# Fitting a nanobody to a YkgJ family cysteine cluster protein

The site on this target, a YkgJ family cysteine cluster protein from Bacillota, posed a problem of mixed chemistry. Aromatic rings lay among acidic and basic side chains, so a binder had to cover greasy surface without stranding a charge. All structures and outcomes described here were computed, and none was measured.

Target sequence: MDYKKIYKLAYDYMDNSIIDGDCGELCNYHCCRDFDSDGEKLGIYLMPYEYESMLRNSRFLEGVKVEKHSSKDYFISKKIKFLHYIFCGVESKCLREYRPIQCRTYPFEPHLEDDTLSLVVEKDQVHDCPLLSDTSKWREEFVRGIYMGWKELITIPKVYEFVVYESRRRVLERNISLILSDFSNDFIKRL

Starting nanobody: QVQLVESGGGSAQPGGSLRLSCAVSGSTSNIDAAGWFRQAPGKQRELVARIQPVEDTINYADSVKGRFTISRDNGWNTVYLQSNSLKPEDSAVYYCNVNRGPTRRRPPKNYWGQGTQVTVSS

Computed backbone of the complex, before any changes:
Amino acid sequence: MDYKKIYKLAYDYMDNSIIDGDCGELCNYHCCRDFDSDGEKLGIYLMPYEYESMLRNSRFLEGVKVEKHSSKDYFISKKIKFLHYIFCGVESKCLREYRPIQCRTYPFEPHLEDDTLSLVVEKDQVHDCPLLSDTSKWREEFVRGIYMGWKELITIPKVYEFVVYESRRRVLERNISLILSDFSNDFIKRL
Amino acid sequence: QVQLVESGGGSAQPGGSLRLSCAVSGSTSNIDAAGWFRQAPGKQRELVARIQPVEDTINYADSVKGRFTISRDNGWNTVYLQSNSLKPEDSAVYYCNVNRGPTRRRPPKNYWGQGTQVTVSS
């Protein structure tokens, strides 16, 4: 399986902006500079094989701290031994062509139930993103691109497993505020 | 954030039973595991029982299998340890532990209670 080809295709699908313009200007790039409630800087998890396929030896990693988070220490699915966790600085303009999947997909997460892919927005948010309070500006091509990107990514068994694990957790924790499931010809229905 | 308060400890006779409770408060989103650990004087803290609903697994220390049962209520408000057929070797401070798993942005974190003493007479 050629992970780089799959990730490249997904990155291409997920290259649309969620609104006309730069959503970072709405909140002064809050999600790129975020801290948790304990005052620790927040990073971004990379998907299985994403680091090796798209980011290793790239200019994106200059000045970027990278950690490995083990399933033994962090209760990630035991079928996934570790995930890379990166801390992006926003000292200058982001190298947007290298944005990880978790940055591209926000505010949507992939959700799998009974092998059916949908997009969800979680209730538990680390900050008050303006995009979540006013959905009228969301571009349809962005949402469709996120769906198509994840449809490609879940063909990777470990990515599928990651999404199933997170989907189960989300249901058990009642952590869903919005589900988008109709990606046919019209704009996505809301719950 | 997450706060844990244990209760239900105390003294028991050999062969007796105690039910430990761990009240969980604060932000309970993304909790993916909870457990009970114990520590006797001069010994290292050891796992007693752990429940992981996402993995659909429950793990027990060999020394308590068949005697202890971990459970939880819906929504992670309370975690229980039913401790039957108690032995003097079970005497320890019992600690509740909760793990908040990772989200897209938030790394996982472990939370610990203050502990509750269990004493089984010899």
């Amino acid at each position: 399986m050629d992970y780089k080809k799959i990730y490249k295709l997904a990155y291409d699908y997920m290259d649309n902006s969620i609104i006309d313009g730069d959503c970072g200007e709405l909140c002064n790039y809050h999600c790129c500079r975020d801290f948790d409630s304990d005052g620790e800087k927040l990073g971004i998890y990379l998907m299985p094989y994403e680091y090796e396929s798209m980011l290793r030896n790239s200019r994106f990693l200059e000045g970027v701290k990278v950690e490995k988070h083990s399933s033994k220490d962090y209760f990630i699915s035991k079928k996934i031994k570790f995930l890379h966790y990166i801390f992006c600085g926003v000292e200058s303009k982001c190298l947007r062509e290298y944005r990880p999947i978790q940055c591209r997909t926000y505010p949507f997460e992939p959700h799998l139930e009974d092998d059916t892919l949908s997009l969800v927005v979680e209730k538990d948010q680390v900050h008050d993103c303006p995009l979540l309070s006013d959905t009228s500006k969301w571009r349809e091509e962005f949402v469709r691109g996120i769906y198509m990107g994840w449809k490609e990514l879940i063909t990777i068994p470990k990515v599928y497993e990651f999404v199933v694990y997170e989907s189960r957790r989300r249901v058990l924790e009642r952590n869903i505020s919005l589900i988008l499931s109709d990606f046919s010809n019209d704009f996505i229905k809301r719950l | 954030q997450v706060q844990l308060v244990e209760s239900g400890g105390g003294s028991a006779q050999p062969g007796g039973s105690l039910r430990l409770s761990c009240a969980v408060s604060g932000s309970t989103s993304n909790i993916d595991a909870a457990g009970w650990f114990r520590q006797a004087p001069g010994k290292q803290r050891e796992l007693v029982a752990r429940i992981q609903p996402v993995e659909d697994t429950i793990n027990y220390a060999d020394s308590v299998k068949g005697r202890f049962t971990i459970s939880r209520d819906n929504g992670w408000n309370t975690v229980y340890l039913q401790s039957n057929s108690l032995k003097p070797e079970d005497s320890a401070v019992y600690y509740c532990n909760v793990n908040r798993g990772p989200t897209r942005r938030r790394p996982p974190k472990n939370y610990w209670g203050q502990g509750t003493q269990v004493t089984v007479s010899s």

Numbering runs sequentially along each chain, not by an antibody scheme. Every mutation was in the binder, and each candidate was built on and compared with the working design, the best so far.

## The CDR3 loop and the CDR1 edge

The first candidate combined Arg105Gly and Arg106Lys. Arg105 had lain against target Leu42 and hydrogen-bonded to target Cys31, Gly43 and Tyr85, while Arg106 only grazed the surface. The pair raised predicted affinity and became the working design. Gly105 made a backbone-to-backbone hydrogen bond with target Gly43, and Lys106 formed a salt bridge with target Asp36. The loop may have settled more comfortably, though neither mutation could be credited alone.

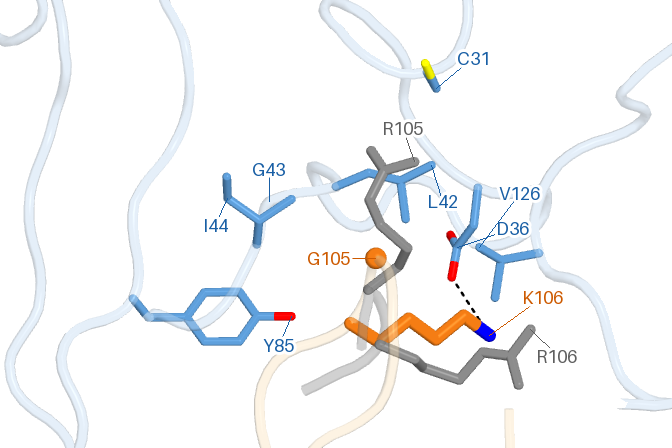
Arg105Gly and Arg106Lys near target Asp36, Gly43 and Tyr85, with old side chains gray, new ones orange and target residues blue. In every panel, a dashed line is a polar contact in that particular model; the text goes by what most predictions agree on, which may be fewer bonds.

Asn30Pro replaced a CDR1 residue that made backbone hydrogen bonds with target Arg169 and Glu173. The variant performed better in the model and was carried forward. Pro30 packed against both residues, and binder Ser29 gained a hydrogen bond to that glutamate. Proline restricts the backbone, so it may have held CDR1 in a suitable shape.

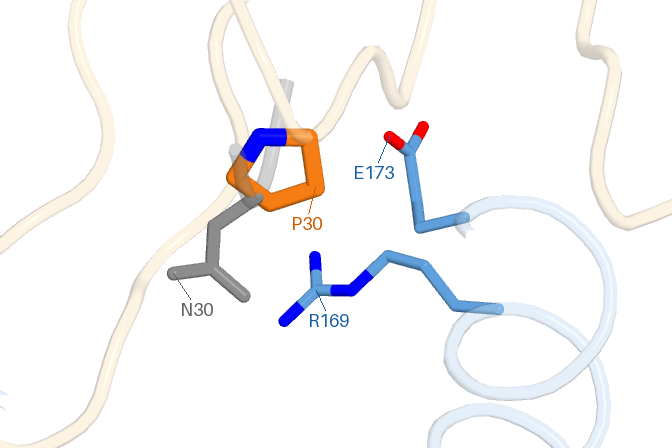
Asn30Pro beside target Arg169 and Glu173.

## Around the helix bearing target Arg169

Ser29Arg came together with Pro102Arg. The serine had bonded to target Glu173, while the proline touched target Tyr74 and made a backbone hydrogen bond with target Arg169. Predicted affinity fell sharply. Arg29 paired with target Asp124, Arg102 found almost nothing to hold, and binder Asp32 lost target Tyr165 and sat near the like charge of target Glu173, suggesting that CDR1 had been disturbed.

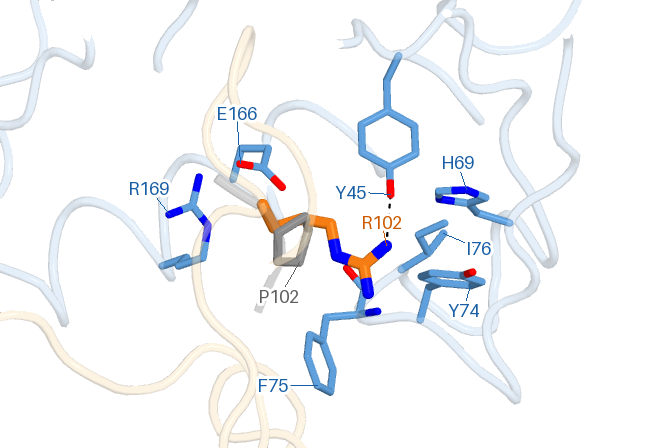
Pro102Arg among target Tyr45, Tyr74, Glu166 and Arg169.

Pro102Arg was then tried alone, replacing the same proline against target Tyr74. The complex was predicted to form far less readily. Arg102 packed on target Tyr45 and Phe162 and formed a salt bridge with target Glu166, but lay close to the positive charge of target Arg169. Repulsion or lost rigidity may have outweighed the gains in this background.

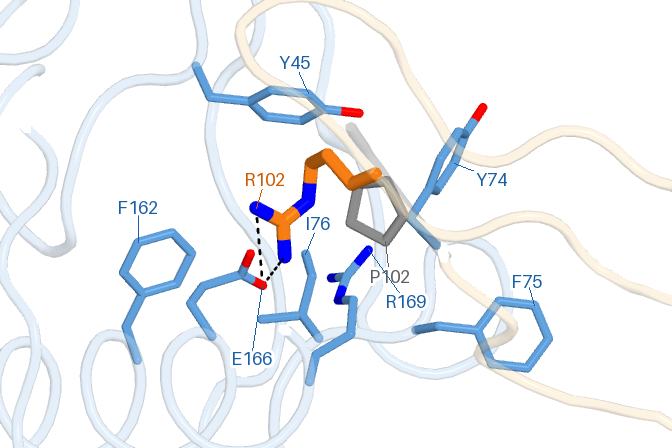
Pro102Arg with target Tyr45, Phe162, Glu166 and Arg169.

Gly101Arg and Pro107Lys changed a glycine that skimmed target Arg169 and a proline resting on target His69 and Tyr85. With both, expected affinity dropped steeply. The model could not place the binder reliably, so no contacts explained the loss.

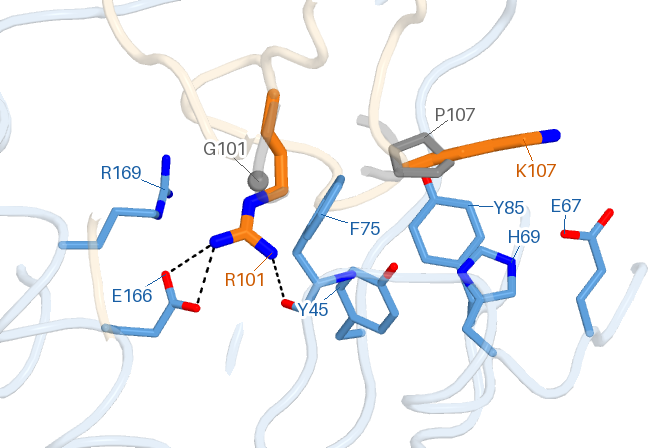
Gly101Arg and Pro107Lys near target His69, Tyr85 and Arg169.

Pro30Lys and Val54Lys followed. Pro30 had packed on target Arg169 and Glu173, and Val54, in CDR2, on target Tyr165, Arg168, Arg169 and Leu172. This candidate fared much worse in the prediction and had no dependable pose. Lysines beside target arginines could have been repelled, but their effects were not separated.

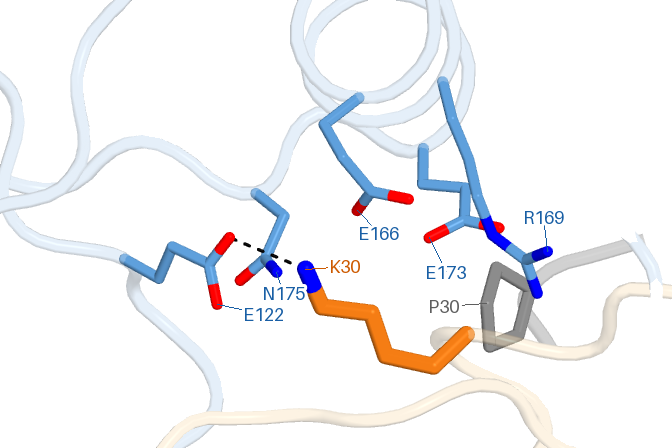
Pro30Lys near target Glu166, Arg169 and Glu173.

The next candidate combined Glu55Leu, Pro102Arg and Lys106Arg. Glu55 had only brushed target Phe75, Ile76 and Tyr165, Pro102 lay on target Tyr74, and Lys106 now rested on target Leu42. Together the mutations raised predicted affinity, giving a new working design.

Leu55 packed on target Tyr165, and Arg106 on target Asp36 and Leu42. Arg102 made the same contacts as when it had fared badly alone, so those could not explain the reversal. Leucine plausibly suited the aromatic patch better than a carboxylate, but its contribution was never isolated.

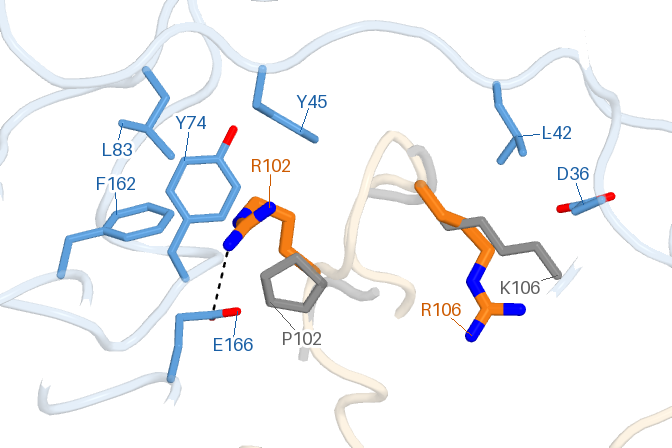
Pro102Arg and Lys106Arg with target Asp36, Leu42, Tyr45, Phe162 and Glu166.

## CDR1 beside target Glu173

Ile31Lys altered a residue whose contact was a backbone hydrogen bond with target Glu173. The modelled complex formed much less readily. The binder shifted, Lys31 lay on target Leu172, and Ser29 and Pro30 lost their hold on the helix. The isoleucine may have been supporting the loop's shape.

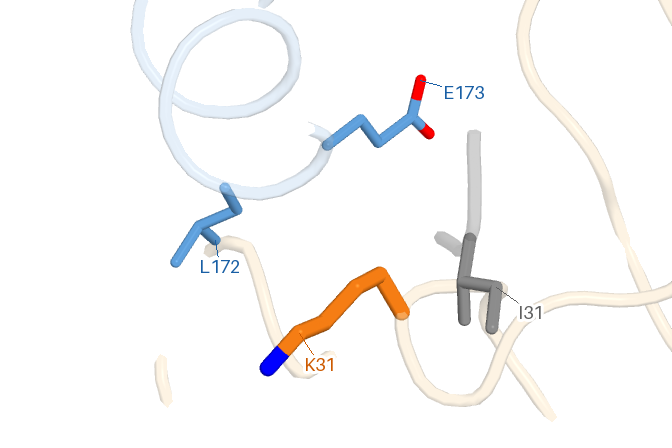
Ile31Lys beside target Leu172 and Glu173.

Pro30Thr exchanged the ring that packed on target Arg169 and Glu173 for a small polar side chain. Predicted affinity decreased. Thr30 made a backbone hydrogen bond with that glutamate, but the packing and the Ser29 bond disappeared. As with the original asparagine, hydrogen bonding seemed a poor substitute for proline's fit.

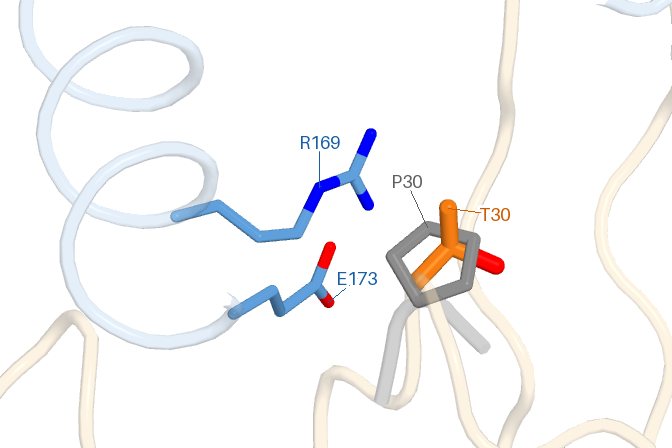
Pro30Thr beside target Arg169 and Glu173.

## The CDR3 contact surface and neighboring loops

Pro107Thr replaced the proline on target His69 and Tyr85. The variant was computed to be about level with the working design and was not adopted. In a shifted pose, Thr107 hydrogen-bonded to target Asp36, and binder Arg100 paired with target Asp36 and Asp38. Losses elsewhere, including the Ile31 backbone bond, apparently offset these gains.

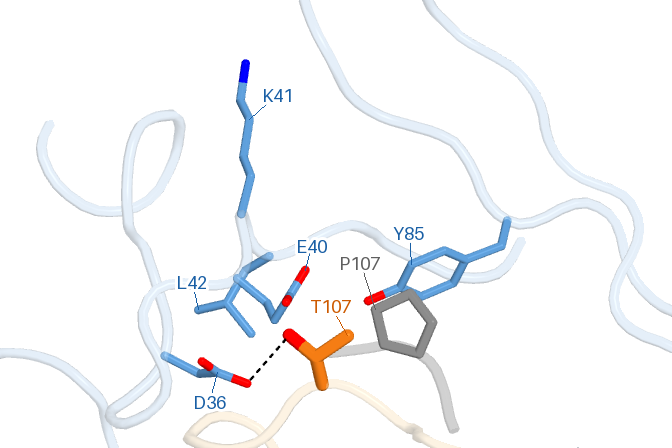
Pro107Thr near target Asp36, Glu40 and Tyr85, with the old binder laid onto the new pose.

Gly105Thr added a side chain where glycine had made backbone hydrogen bonds with target Gly43 and Tyr85. Predicted affinity held roughly steady, and glycine was retained. Thr105 kept the tyrosine bond and packed on target Leu42, but lost the Gly43 bond. There seemed to be room for a small side chain, with no net benefit.

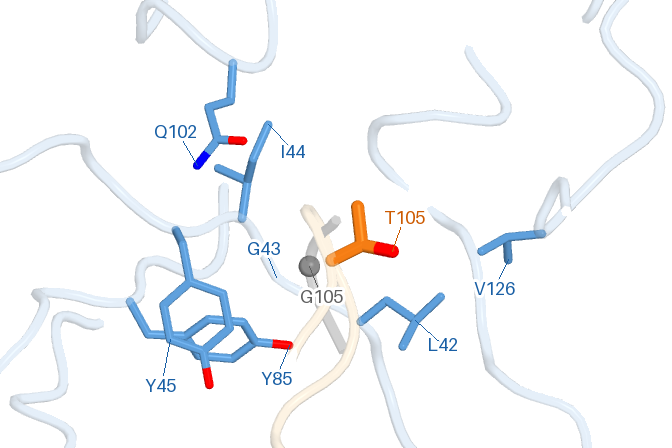
Gly105Thr among target Leu42, Gly43 and Tyr85.

Ile31Lys returned with Leu55Phe, changing the residues that bonded to target Glu173 and packed on target Tyr165, respectively. The complex was expected to form far less readily. Phe55 spread across target Phe75, Tyr165 and Arg168, but the pose moved and Ser29 and Pro30 again let go. Because Ile31Lys had done this alone, phenylalanine could not be judged.

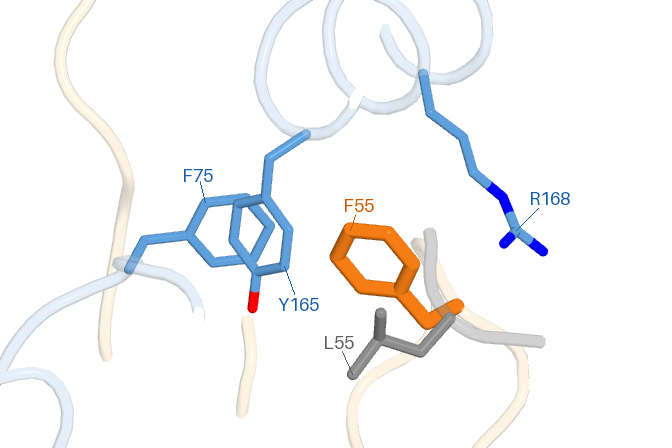
Leu55Phe with target Phe75, Tyr165 and Arg168.

Arg104Ala shortened a side chain that formed a salt bridge with target Glu109, packed on target Gln102 and Tyr106, and hydrogen-bonded to that glutamine's backbone. Modelled affinity fell a long way. The binder shifted, leaving Ala104 against target Glu109 and Glu122. Binder Arg102 took over the salt bridge, yet this did not compensate, suggesting that Arg104 had anchored the loop through both reach and charge.

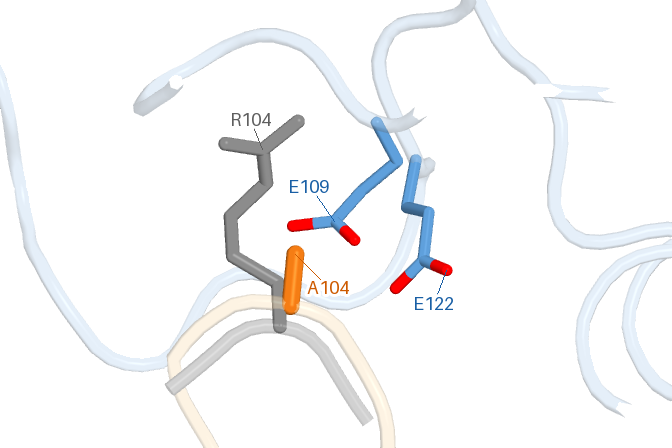
Arg104Ala near target Glu109 and Glu122, with the old binder laid onto the new pose.

Arg104Leu and Pro107His changed that same arginine, paired with target Glu109, and the proline on target His69 and Tyr85. The candidate performed far worse in the model, with no trustworthy pose. Leucine could offer packing but no salt bridge, which fitted the alanine result, although the histidine may also have contributed.

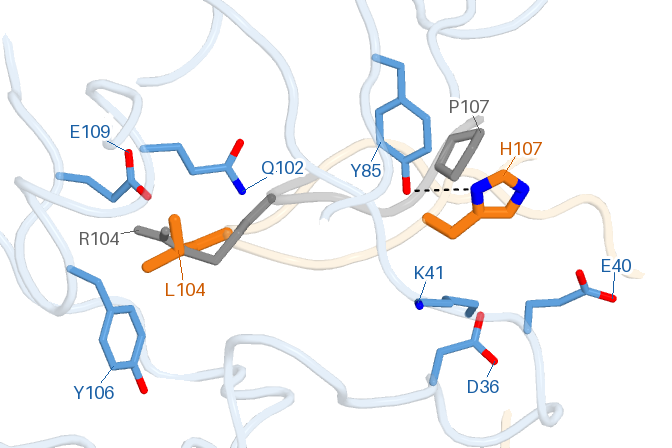
Arg104Leu and Pro107His near target Tyr85, Gln102, Tyr106 and Glu109.

Pro107Asn put an amide in place of the ring on target His69 and Tyr85. Predicted affinity was essentially unchanged, and the proline stayed. The pose shifted as Asn107 hydrogen-bonded to target Asp36, Tyr85 and the backbone of Lys41 and Gly43, while binder Arg102 lost target Phe162 and Glu166. Like threonine, asparagine appeared to trade one set of contacts for another.

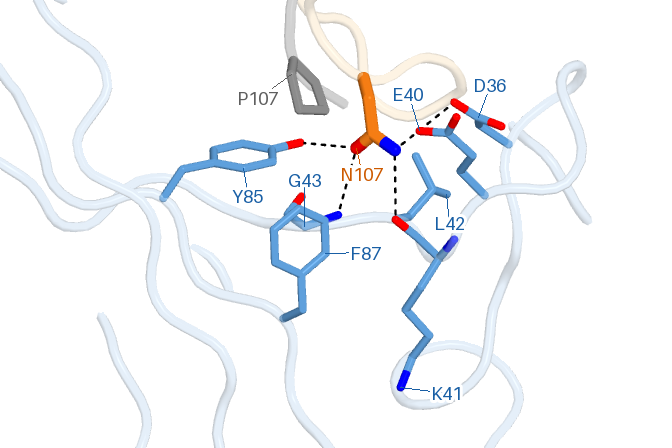
Pro107Asn among target Asp36, Lys41, Gly43 and Tyr85.

## The aromatic patch and its charged margins

Ser29Asp replaced the hydroxyl that bonded to target Glu173. The complex was predicted to form much less readily. Asp29 barely reached target Ser37, and binder Pro30, Ile31 and Asp32 each lost contacts with the helix. Repulsion between carboxylates probably pushed CDR1 out of place.

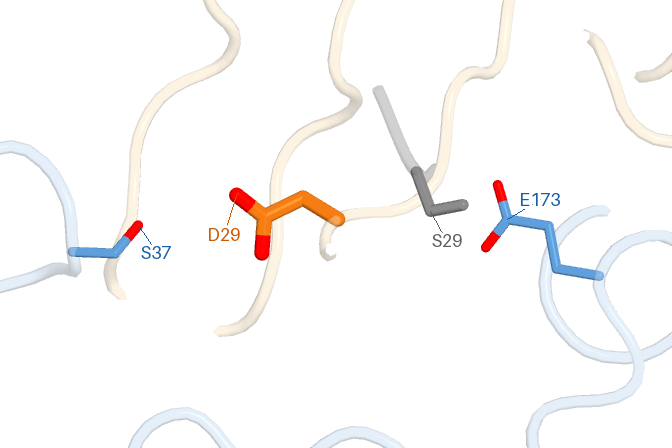
Ser29Asp with target Ser37 and Glu173.

Asp32Val and Val54Asp were tried together. Asp32 had packed on target Phe75, hydrogen-bonded to target Tyr165 and paired with target Arg169, while Val54 lay against target Tyr165, Arg168 and Arg169. Expected affinity plunged, and no reliable pose emerged. Removing a salt bridge or placing a charge in a packed spot could each have been responsible.

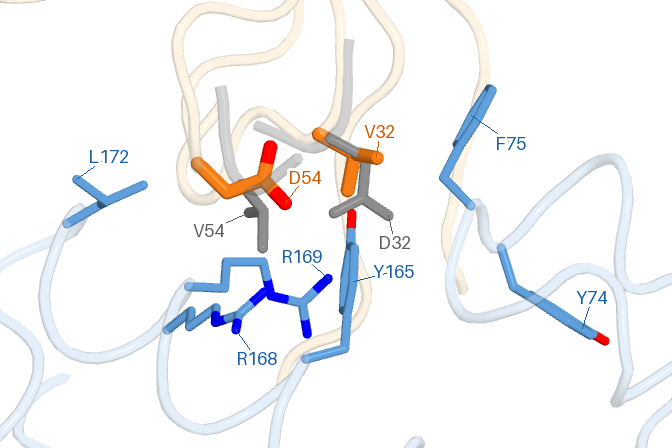
Asp32Val and Val54Asp near target Phe75, Tyr165 and Arg169, with the variant laid onto the earlier design's pose.

Another candidate carried Ile31Phe, Asp56Asn and Pro108Asp. Ile31 had made its backbone bond with target Glu173, Asp56 had no steady partner, and Pro108 packed on target Asp73 and Tyr74. The variant did far worse in the prediction and could not be placed with confidence. A carboxylate beside target Asp73 was one possible cause, and a distorted CDR1 another.

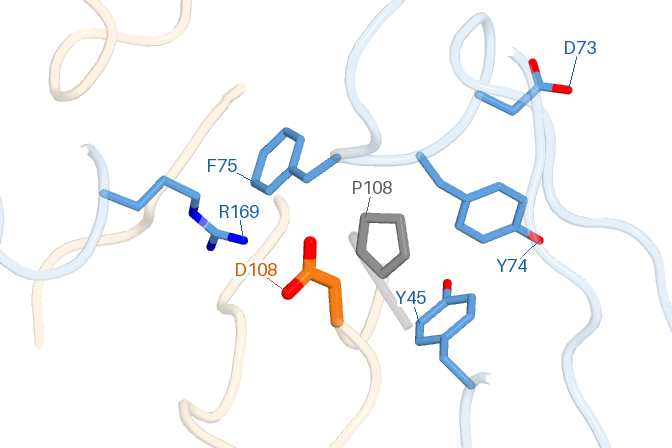
Pro108Asp near target Asp73, Tyr74 and Phe75.

## The interface as a whole

The best design was the one reached with Glu55Leu, Pro102Arg and Lys106Arg. Since position 106 had returned to arginine, it differed from the start by Asn30Pro, Glu55Leu, Pro102Arg and Arg105Gly. It was predicted to bind far better than the starting nanobody, with a confidently modelled interface.

Final nanobody: QVQLVESGGGSAQPGGSLRLSCAVSGSTSPIDAAGWFRQAPGKQRELVARIQPVLDTINYADSVKGRFTISRDNGWNTVYLQSNSLKPEDSAVYYCNVNRGRTRGRPPKNYWGQGTQVTVSS

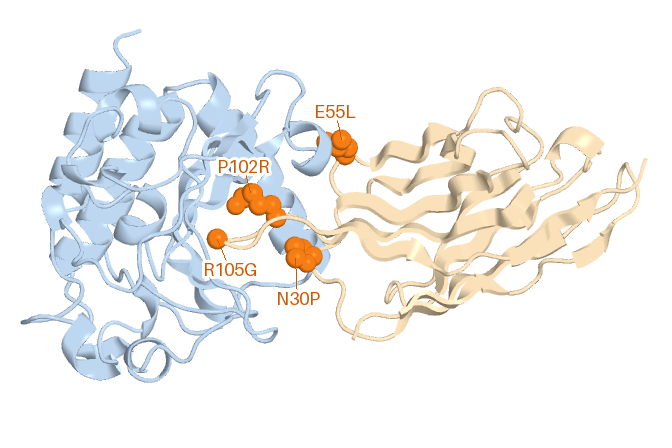
The final complex, with the target pale blue, the binder pale orange and side chains that differ from the start as orange spheres.

The predictions favored a well-shaped CDR1 against target Arg169 and Glu173, with a hydroxyl at binder position 29, proline at 30 and isoleucine at 31. Binder Asp32 supplied a countercharge to target Arg169, and nonpolar Val54 and Leu55 covered target Tyr165, although these three were only changed alongside other positions.

In CDR3, the predictions favored a long, positive side chain at binder position 104, reaching target Glu109. Position 105 accepted glycine or threonine, and 107 accepted proline, threonine or asparagine. Arginine at 102 was tolerated only in the company of Leu55 and Arg106.

The clearest things to avoid, by these predictions, were an acid at binder position 29, lysine at 31, threonine in place of Pro30 and truncation of Arg104. Charges at 54 were also suspect. New hydrogen bonds and salt bridges brought no predicted gain when they displaced the contacts already holding the loops.